# Tuning a minibinder against a DinB-like protein

The target is a DinB-like domain-containing protein from Acidobacteriaceae: MIEQQKRELIDELSHWASERLAFRPTSNEWSALQMVDHLIRTEREILLVTYSNEHQLHRIGLIDHLRTRFLEGLFRSDRKVKVPSTASVVLPGIDVQLPILTAEWLEVRAKLAQNVDRLLAGPHGMALFHHPVGGWMSMQAVLNFLSVHLVHHRFQLQRLRAASVHLQPLDVSPFSQ

The starting minibinder: SAADLDLPIDAETARRVLRAAGGGDEDLDDEALVERYARLLTEQRDYVMSLSNAEYVALYRRRYYGDDADAPPR

In silico complex, binder last:
Amino acid sequence: MIEQQKRELIDELSHWASERLAFRPTSNEWSALQMVDHLIRTEREILLVTYSNEHQLHRIGLIDHLRTRFLEGLFRSDRKVKVPSTASVVLPGIDVQLPILTAEWLEVRAKLAQNVDRLLAGPHGMALFHHPVGGWMSMQAVLNFLSVHLVHHRFQLQRLRAASVHLQPLDVSPFSQ
Amino acid sequence: SAADLDLPIDAETARRVLRAAGGGDEDLDDEALVERYARLLTEQRDYVMSLSNAEYVALYRRRYYGDDADAPPR
């Protein structure tokens, strides 16, 4: 599921002109490239935390299940969810371009795929990842979150698509077969 | 190959990336550019997959929230 969602997003953005990809409606809003960078960084952070805790299983309590459902509900809404970013080492805009972000996403997803079956087969009711809002999350809950989080940002892209149409040349795709 | 990566790779994209990486694309046709770019992506993927999870964490460790929030610029 999440691999198809990534592919569909990259396929859509590959048709956008370079100006459109980098366009920010205001200085307080992300471009399409920044949204993709945020998705990739979120996935990478999840992997880094999970793999750091690989030998430290944590019991998932009732409160964690409620927190996880709240987190999923929050991102299923059309409400904008702000996440503070510490961008000192991942600065968007040095050389943030779709091909480079695509390569980074391929890398993160390869590392996830290498481990996902083993992590899903782990003991029931145990977690390696703690989300600050969502609590201790099983690997299945993490995969569900990645899907919901990506869909949430596609709603933001719908609004950005409308606001940036004037930057797209008519009848010309920036990506062609 | 580009098909093995399941990504939309075209010659314009490949030329842009290879130019940013230091050139050498003037002598390549579109098919060769796509193949070179696909090879770079494959090599990067294979490198990351060759790392243990501990090595992966050490390579990509970053401070993000509530710590020394800014890493020094390069």
């Amino acid at each position: 599921m999440i691999e198809q969602q990534k592919r569909e997003l990259i396929d859509e953005l590959s048709h956008w002109a370079s100006e459109r990809l980098a366009f920010r409606p205001t200085s307080n809003e992300w471009s399409a490239l920044q949204m993709v960078d945020h998705l990739i960084r979120t996935e990478r952070e999840i992997l880094l935390v999970t793999y750091s805790n690989e030998h430290q299983l944590h019991r998932i309590g009732l409160i964690d299940h409620l927190r996880t459902r709240f987190l999923e509900g929050l991102f299923r809404s059309d409400r904008k969810v702000k996440v503070p970013s510490t961008a000192s080492v991942v600065l968007p805009g040095i050389d943030v371009q779709l091909p480079i972000l695509t390569a980074e996403w391929l890398e993160v997803r390869a590392k996830l795929a290498q481990n996902v079956d083993r992590l899903l087969a782990g003991p029931h009711g145990m977690a390696l990842f703690h989300h600050p809002v969502g609590g201790w999350m099983s690997m299945q809950a993490v995969l569900n979150f990645l899907s919901v989080h990506l869909v949430h940002h596609r709603f933001q892209l719908q609004r950005l698509r409308a606001a940036s149409v004037h930057l797209q040349p008519l009848d010309v795709s920036p990506f062609s077969q | 190959s580009a098909a093995d990566l399941d990504l939309p790779i075209d010659a314009e994209t490949a030329r842009r990336v290879l130019r940013a990486a230091g050139g050498g694309d003037e002598d390549l046709d579109d098919e060769a550019l796509v193949e070179r770019y696909a090879r770079l992506l494959t090599e990067q993927r294979d490198y990351v997959m060759s790392l243990s999870n501990a090595e992966y964490v050490a390579l990509y460790r970053r401070r993000y929230y509530g710590d020394d929030a800014d890493a020094p610029p390069r």

The site is mostly helical and includes the target's R7–S18, R44–E54 and P99–N115. All structures and binding outcomes here are computer predictions, not measurements. Each variant is compared with the template, the best design so far.

## 1. P8R+N53D

Binder P8 rests on target I10, while binder N53 lies against target Y51 and hydrogen-bonds to E54 and N115. What happens when both become charged?

Prediction: The modelled interaction gets much weaker, with no reliable pose. This variant alone cannot separate the two changes.

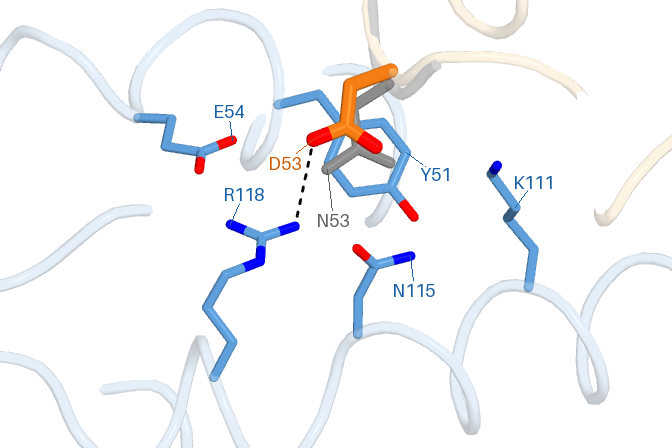
N53D near target Y51, E54 and N115, with the old side chain gray, the new one orange and target residues blue. Dashes in these pictures mark polar contacts in a single prediction; a bond that most other predictions lack is treated as absent in the text.

## 2. N53D

Binder N53 offers its amide to target E54 and N115. How does aspartate fare with P8 untouched?

Prediction: Binding is far weaker, again without a dependable pose, so N53D suffices for the drop. Aspartate lacks the amide's hydrogen-bond donor and probably repels E54.

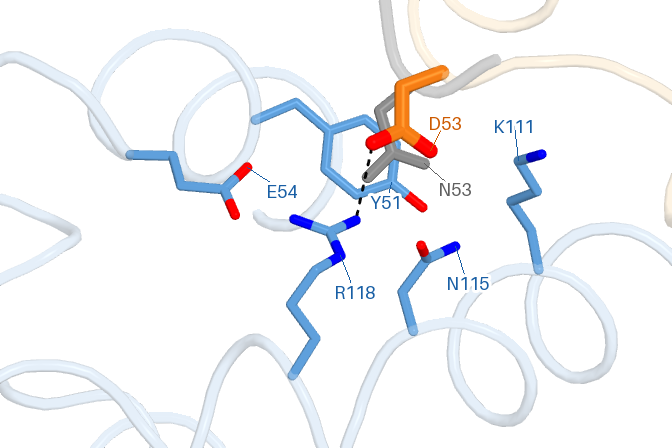
N53D beside target Y51, E54 and N115.

## 3. A71V

Binder A71, in the tail, has no lasting target contact. Does a larger side chain matter?

Prediction: The change is expected to be harmless, and the template stays. Valine makes no steady contact either, although binder R63 gains a salt bridge to target E104.

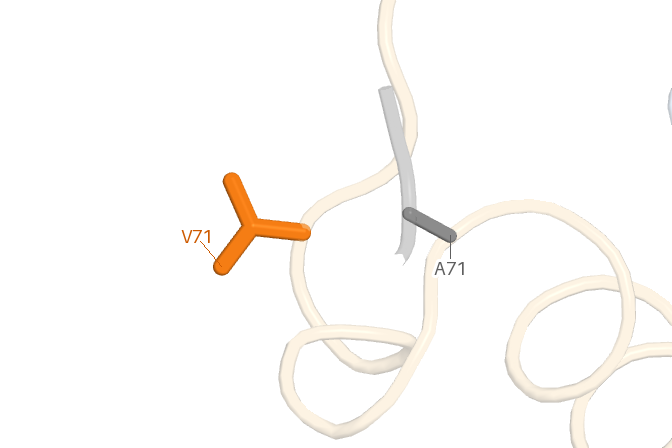
A71V, with no target residue close enough to draw.

## 4. V48S+M49L

On the binder's second helix, V48 touches target E107 and K111. Binder M49 meets target A110 and hydrogen-bonds through its backbone to Q114. What do serine and leucine bring?

Prediction: Binding is stronger, and this variant becomes the template. Serine hydrogen-bonds to E107 and, through its backbone, to K111. Leucine keeps methionine's contacts and also packs against Q114. A small hydroxyl plausibly suits these charged neighbours, but neither change can be credited alone.

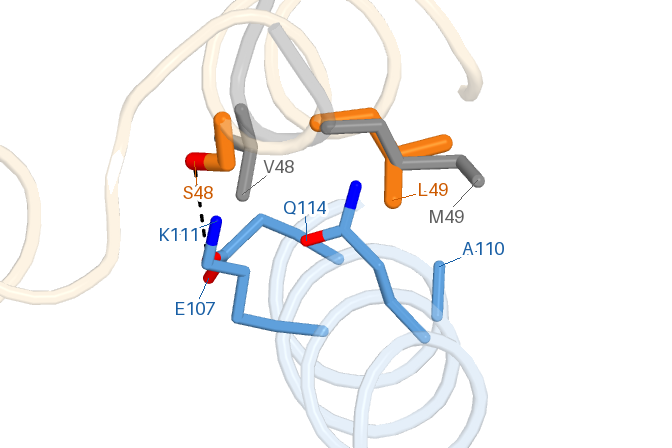
V48S+M49L against target E107, A110, K111 and Q114.

## 5. R16K

Binder R16, in the first helix, hydrogen-bonds to the backbone of target S14. Can lysine stand in?

Prediction: Binding is about the same, so arginine remains. Lysine gives up that bond and only grazes target S18, while binder R61 trades target S52 for E45 and L48. The S14 bond seems dispensable in this template.

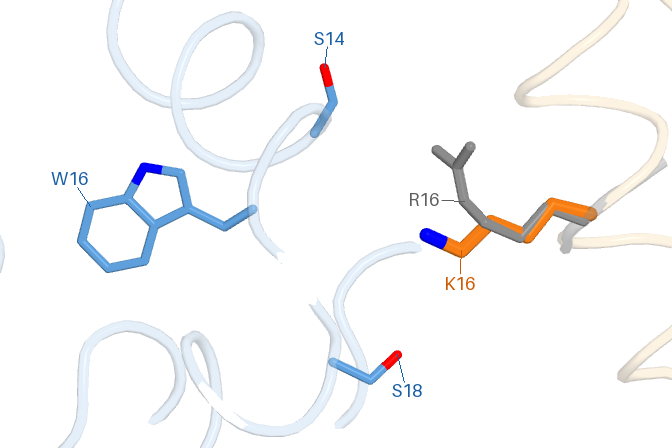
R16K near target S14, W16 and S18.

## 6. Y56H

Binder Y56, in the third helix, hydrogen-bonds to target R44 and E107 and nestles against L48, Y51, E107 and K111. What does a smaller ring do?

Prediction: Histidine is expected to reduce affinity. It hydrogen-bonds to R44 and Y51 but loses E107, and the pose shifts. Tyrosine's longer reach probably lets it bridge the two target helices.

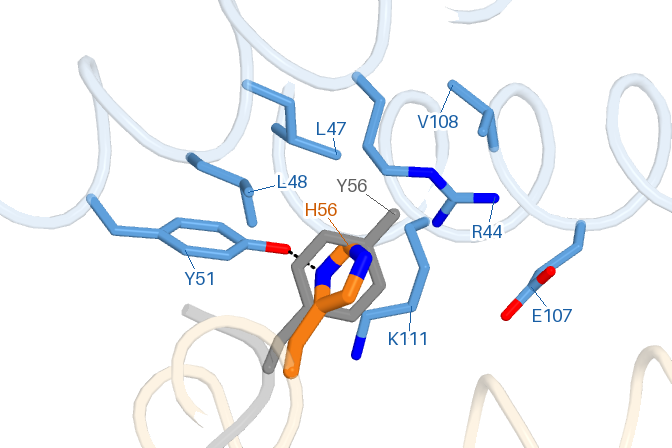
Y56H among target R44, L48, Y51, E107 and K111.

## 7. Y65F

Binder Y65, also in the third helix, just brushes target V89. Does its hydroxyl matter?

Prediction: The modelled interaction holds steady, and tyrosine is kept. Phenylalanine settles against V89, a natural nonpolar pairing, but apparently too peripheral to matter.

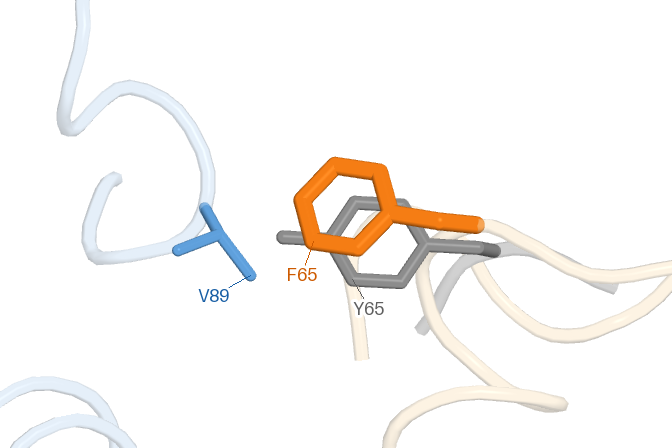
Y65F next to target V89.

## 8. P8A

In the current template, binder P8 leans on target D11. What if this loop residue becomes the more flexible alanine?

Prediction: Binding is essentially unchanged, as is the template. Alanine makes only glancing contact with target L106, suggesting that the proline ring contributes little.

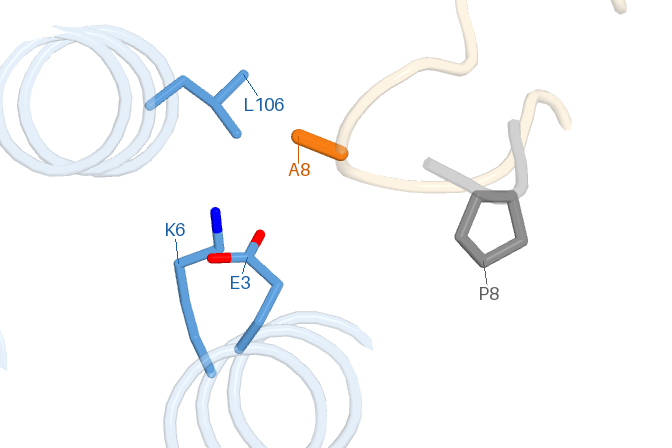
P8A near target E3, K6 and L106.

## 9. L51D

Binder L51, between the second and third helices, hydrogen-bonds through its backbone to target K111. How does an acid fare near that lysine?

Prediction: Aspartate is predicted to diminish binding sharply, and no trustworthy pose emerges. The contacts do not explain this; leucine may support the binder's own turn.

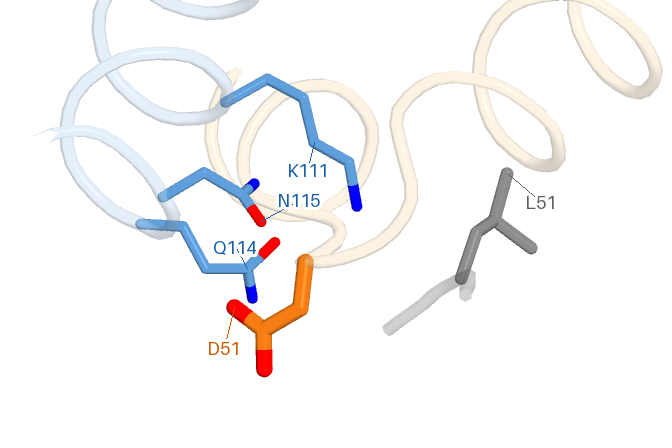
L51D beside target K111, Q114 and N115.

## 10. P8D

Binder P8 still sits against target D11. What follows from putting another aspartate there?

Prediction: The change is expected to be harmless but no help, so proline stays. The like charges lie close together, and perhaps water or loop flexibility softens their repulsion.

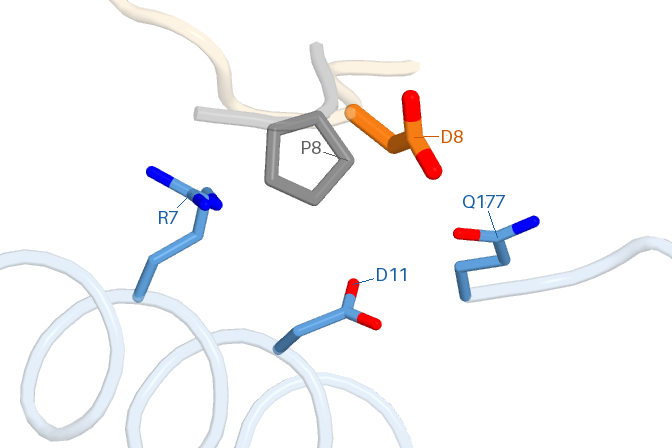
P8D near target R7 and D11.

## 11. S48T

Binder S48 hydrogen-bonds to target E107 and, by its backbone, to K111. What does an extra methyl group do?

Prediction: The modelled interaction gets weaker. Threonine keeps the E107 bond and presses against K111, but the backbone bond disappears, as do the contacts of binder L7 with target I10 and binder L41 with target T102. The branch may hold the helices slightly apart.

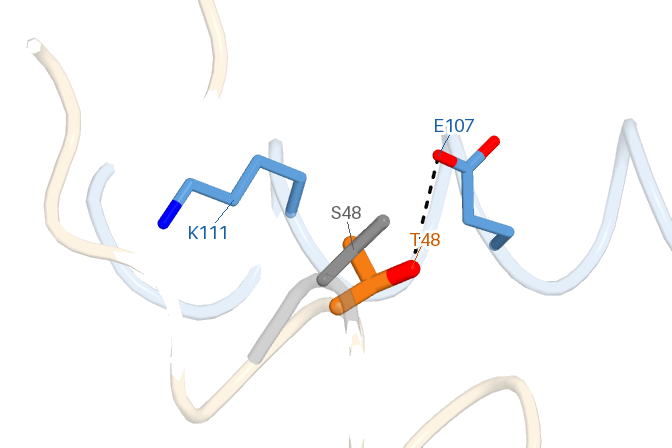
S48T beside target E107 and K111.

## 12. L33I

Binder L33, in the second helix, makes no regular contact with the target. Does swapping it for its isomer register?

Prediction: Isoleucine is expected to enhance affinity and joins the template. It makes no steady contact either. Binder R61 exchanges its bond to target S52 for a salt bridge with E45, and binder Y60 loses a hydrogen bond to target E107. These shifts do not clearly explain the gain, which might come from packing within the binder.

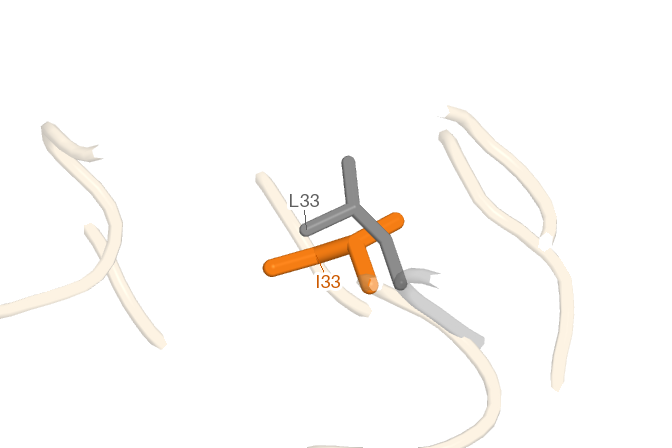
L33I, with no target residue near enough to show.

## 13. Y64E

Binder Y64, in the third helix, hydrogen-bonds to target R44 and lies over R44 and L48. What does glutamate do here?

Prediction: Binding stays about level, and the template keeps tyrosine. Glutamate touches target V89 and sits near the like-charged E45, forming no salt bridge with R44. This edge of the interface appears forgiving.

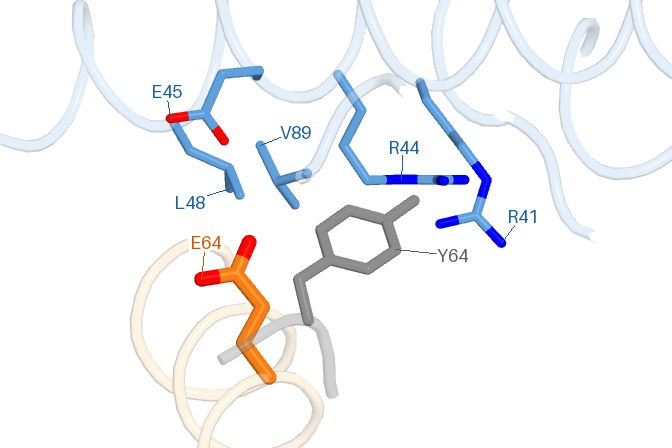
Y64E among target R44, E45, L48 and V89.

## 14. L7V

Binder L7, in the opening loop, contacts target R7, I10 and L106. How does a shorter hydrophobic residue fit?

Prediction: Valine is predicted to boost binding and is carried forward. It keeps I10 and L106 and trades R7 for T102, while binder P8 regains target D11. The compact side chain may sit more snugly in this largely nonpolar patch.

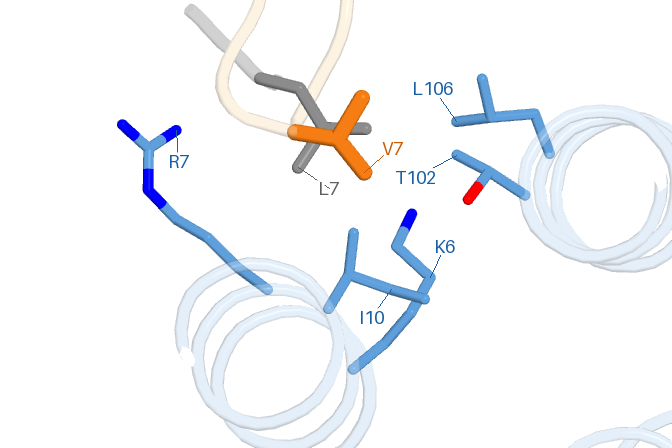
L7V beside target R7, I10, T102 and L106.

## 15. L41K

Binder L41, in the second helix, covers target T102, A103 and L106. What happens with a long, charged side chain?

Prediction: Binding is weaker. Lysine retains only A103, the pose moves, and binder D6 loses its salt bridge to target R7. This uncharged patch probably offers little to offset burying a charge.

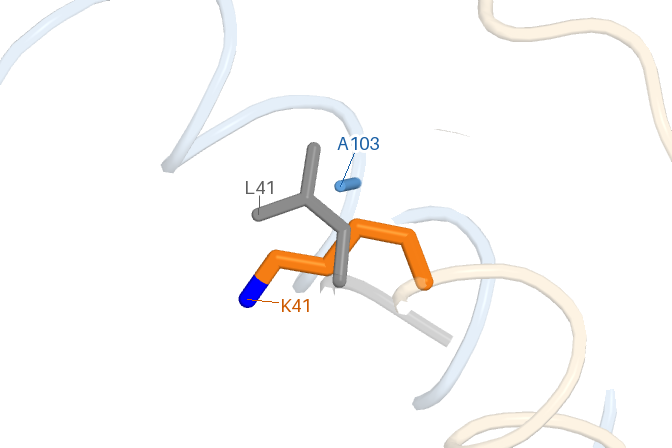
L41K next to target A103.

## 16. R16I+Y37L

Binder R16 now packs against and hydrogen-bonds to target S14 and H15, while binder Y37, in the second helix, skims target P99. What do two aliphatic replacements do?

Prediction: The pair is expected to be very harmful. Isoleucine has no stable contact, leucine hardly reaches target I100, and the salt bridge from binder D6 to target R7 is lost. Removing arginine's polar contacts may contribute, but lysine was tolerated earlier without the S14 bond, and neither change is tested alone.

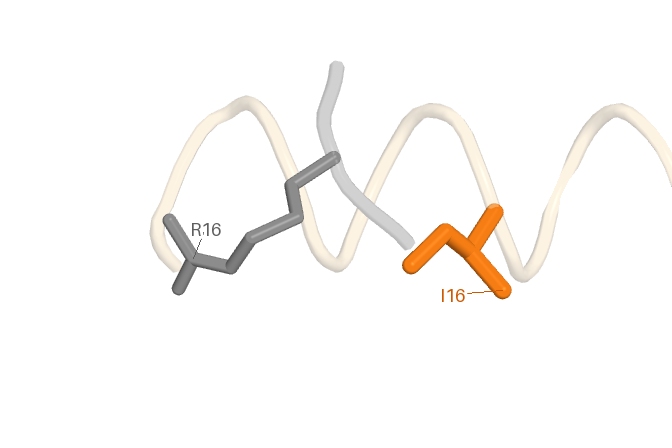
R16I, with no target residue within drawing range.

## The final design

The best design carries L7V+L33I+V48S+M49L. Its modelled interface is confident, and predicted binding is much stronger than at the start.

Its sequence: SAADLDVPIDAETARRVLRAAGGGDEDLDDEAIVERYARLLTEQRDYSLSLSNAEYVALYRRRYYGDDADAPPR

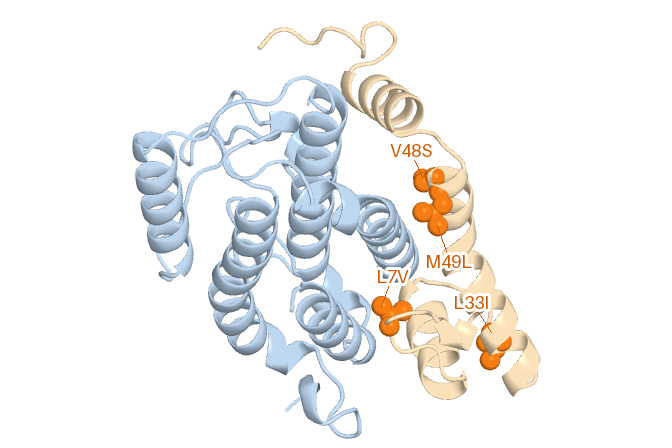
The final complex, with the target pale blue, the binder pale orange and the changed side chains as orange spheres.

## What does this target want?

The predictions favor nonpolar side chains over the target's I10, T102, A103 and L106, with valine at binder position 7 and leucine at 41. Further along, they favor a small serine at binder 48 facing target E107 and K111, introduced together with leucine at 49 against A110 and Q114. Binder 56 does better with tyrosine, spanning target R44 and E107, and binder 53 with a neutral amide for target E54 and N115. Leucine at binder 51 and isoleucine at 33 are also preferred, possibly for structural reasons.

The changes predicted to weaken binding, and so to be avoided, are aspartate at binder 51 or 53, lysine at 41, threonine at 48, histidine at 56 and the pair R16I+Y37L. Binder positions 8, 64, 65 and 71 tolerate the single changes tried, as 16 does lysine, with no clear predicted gain.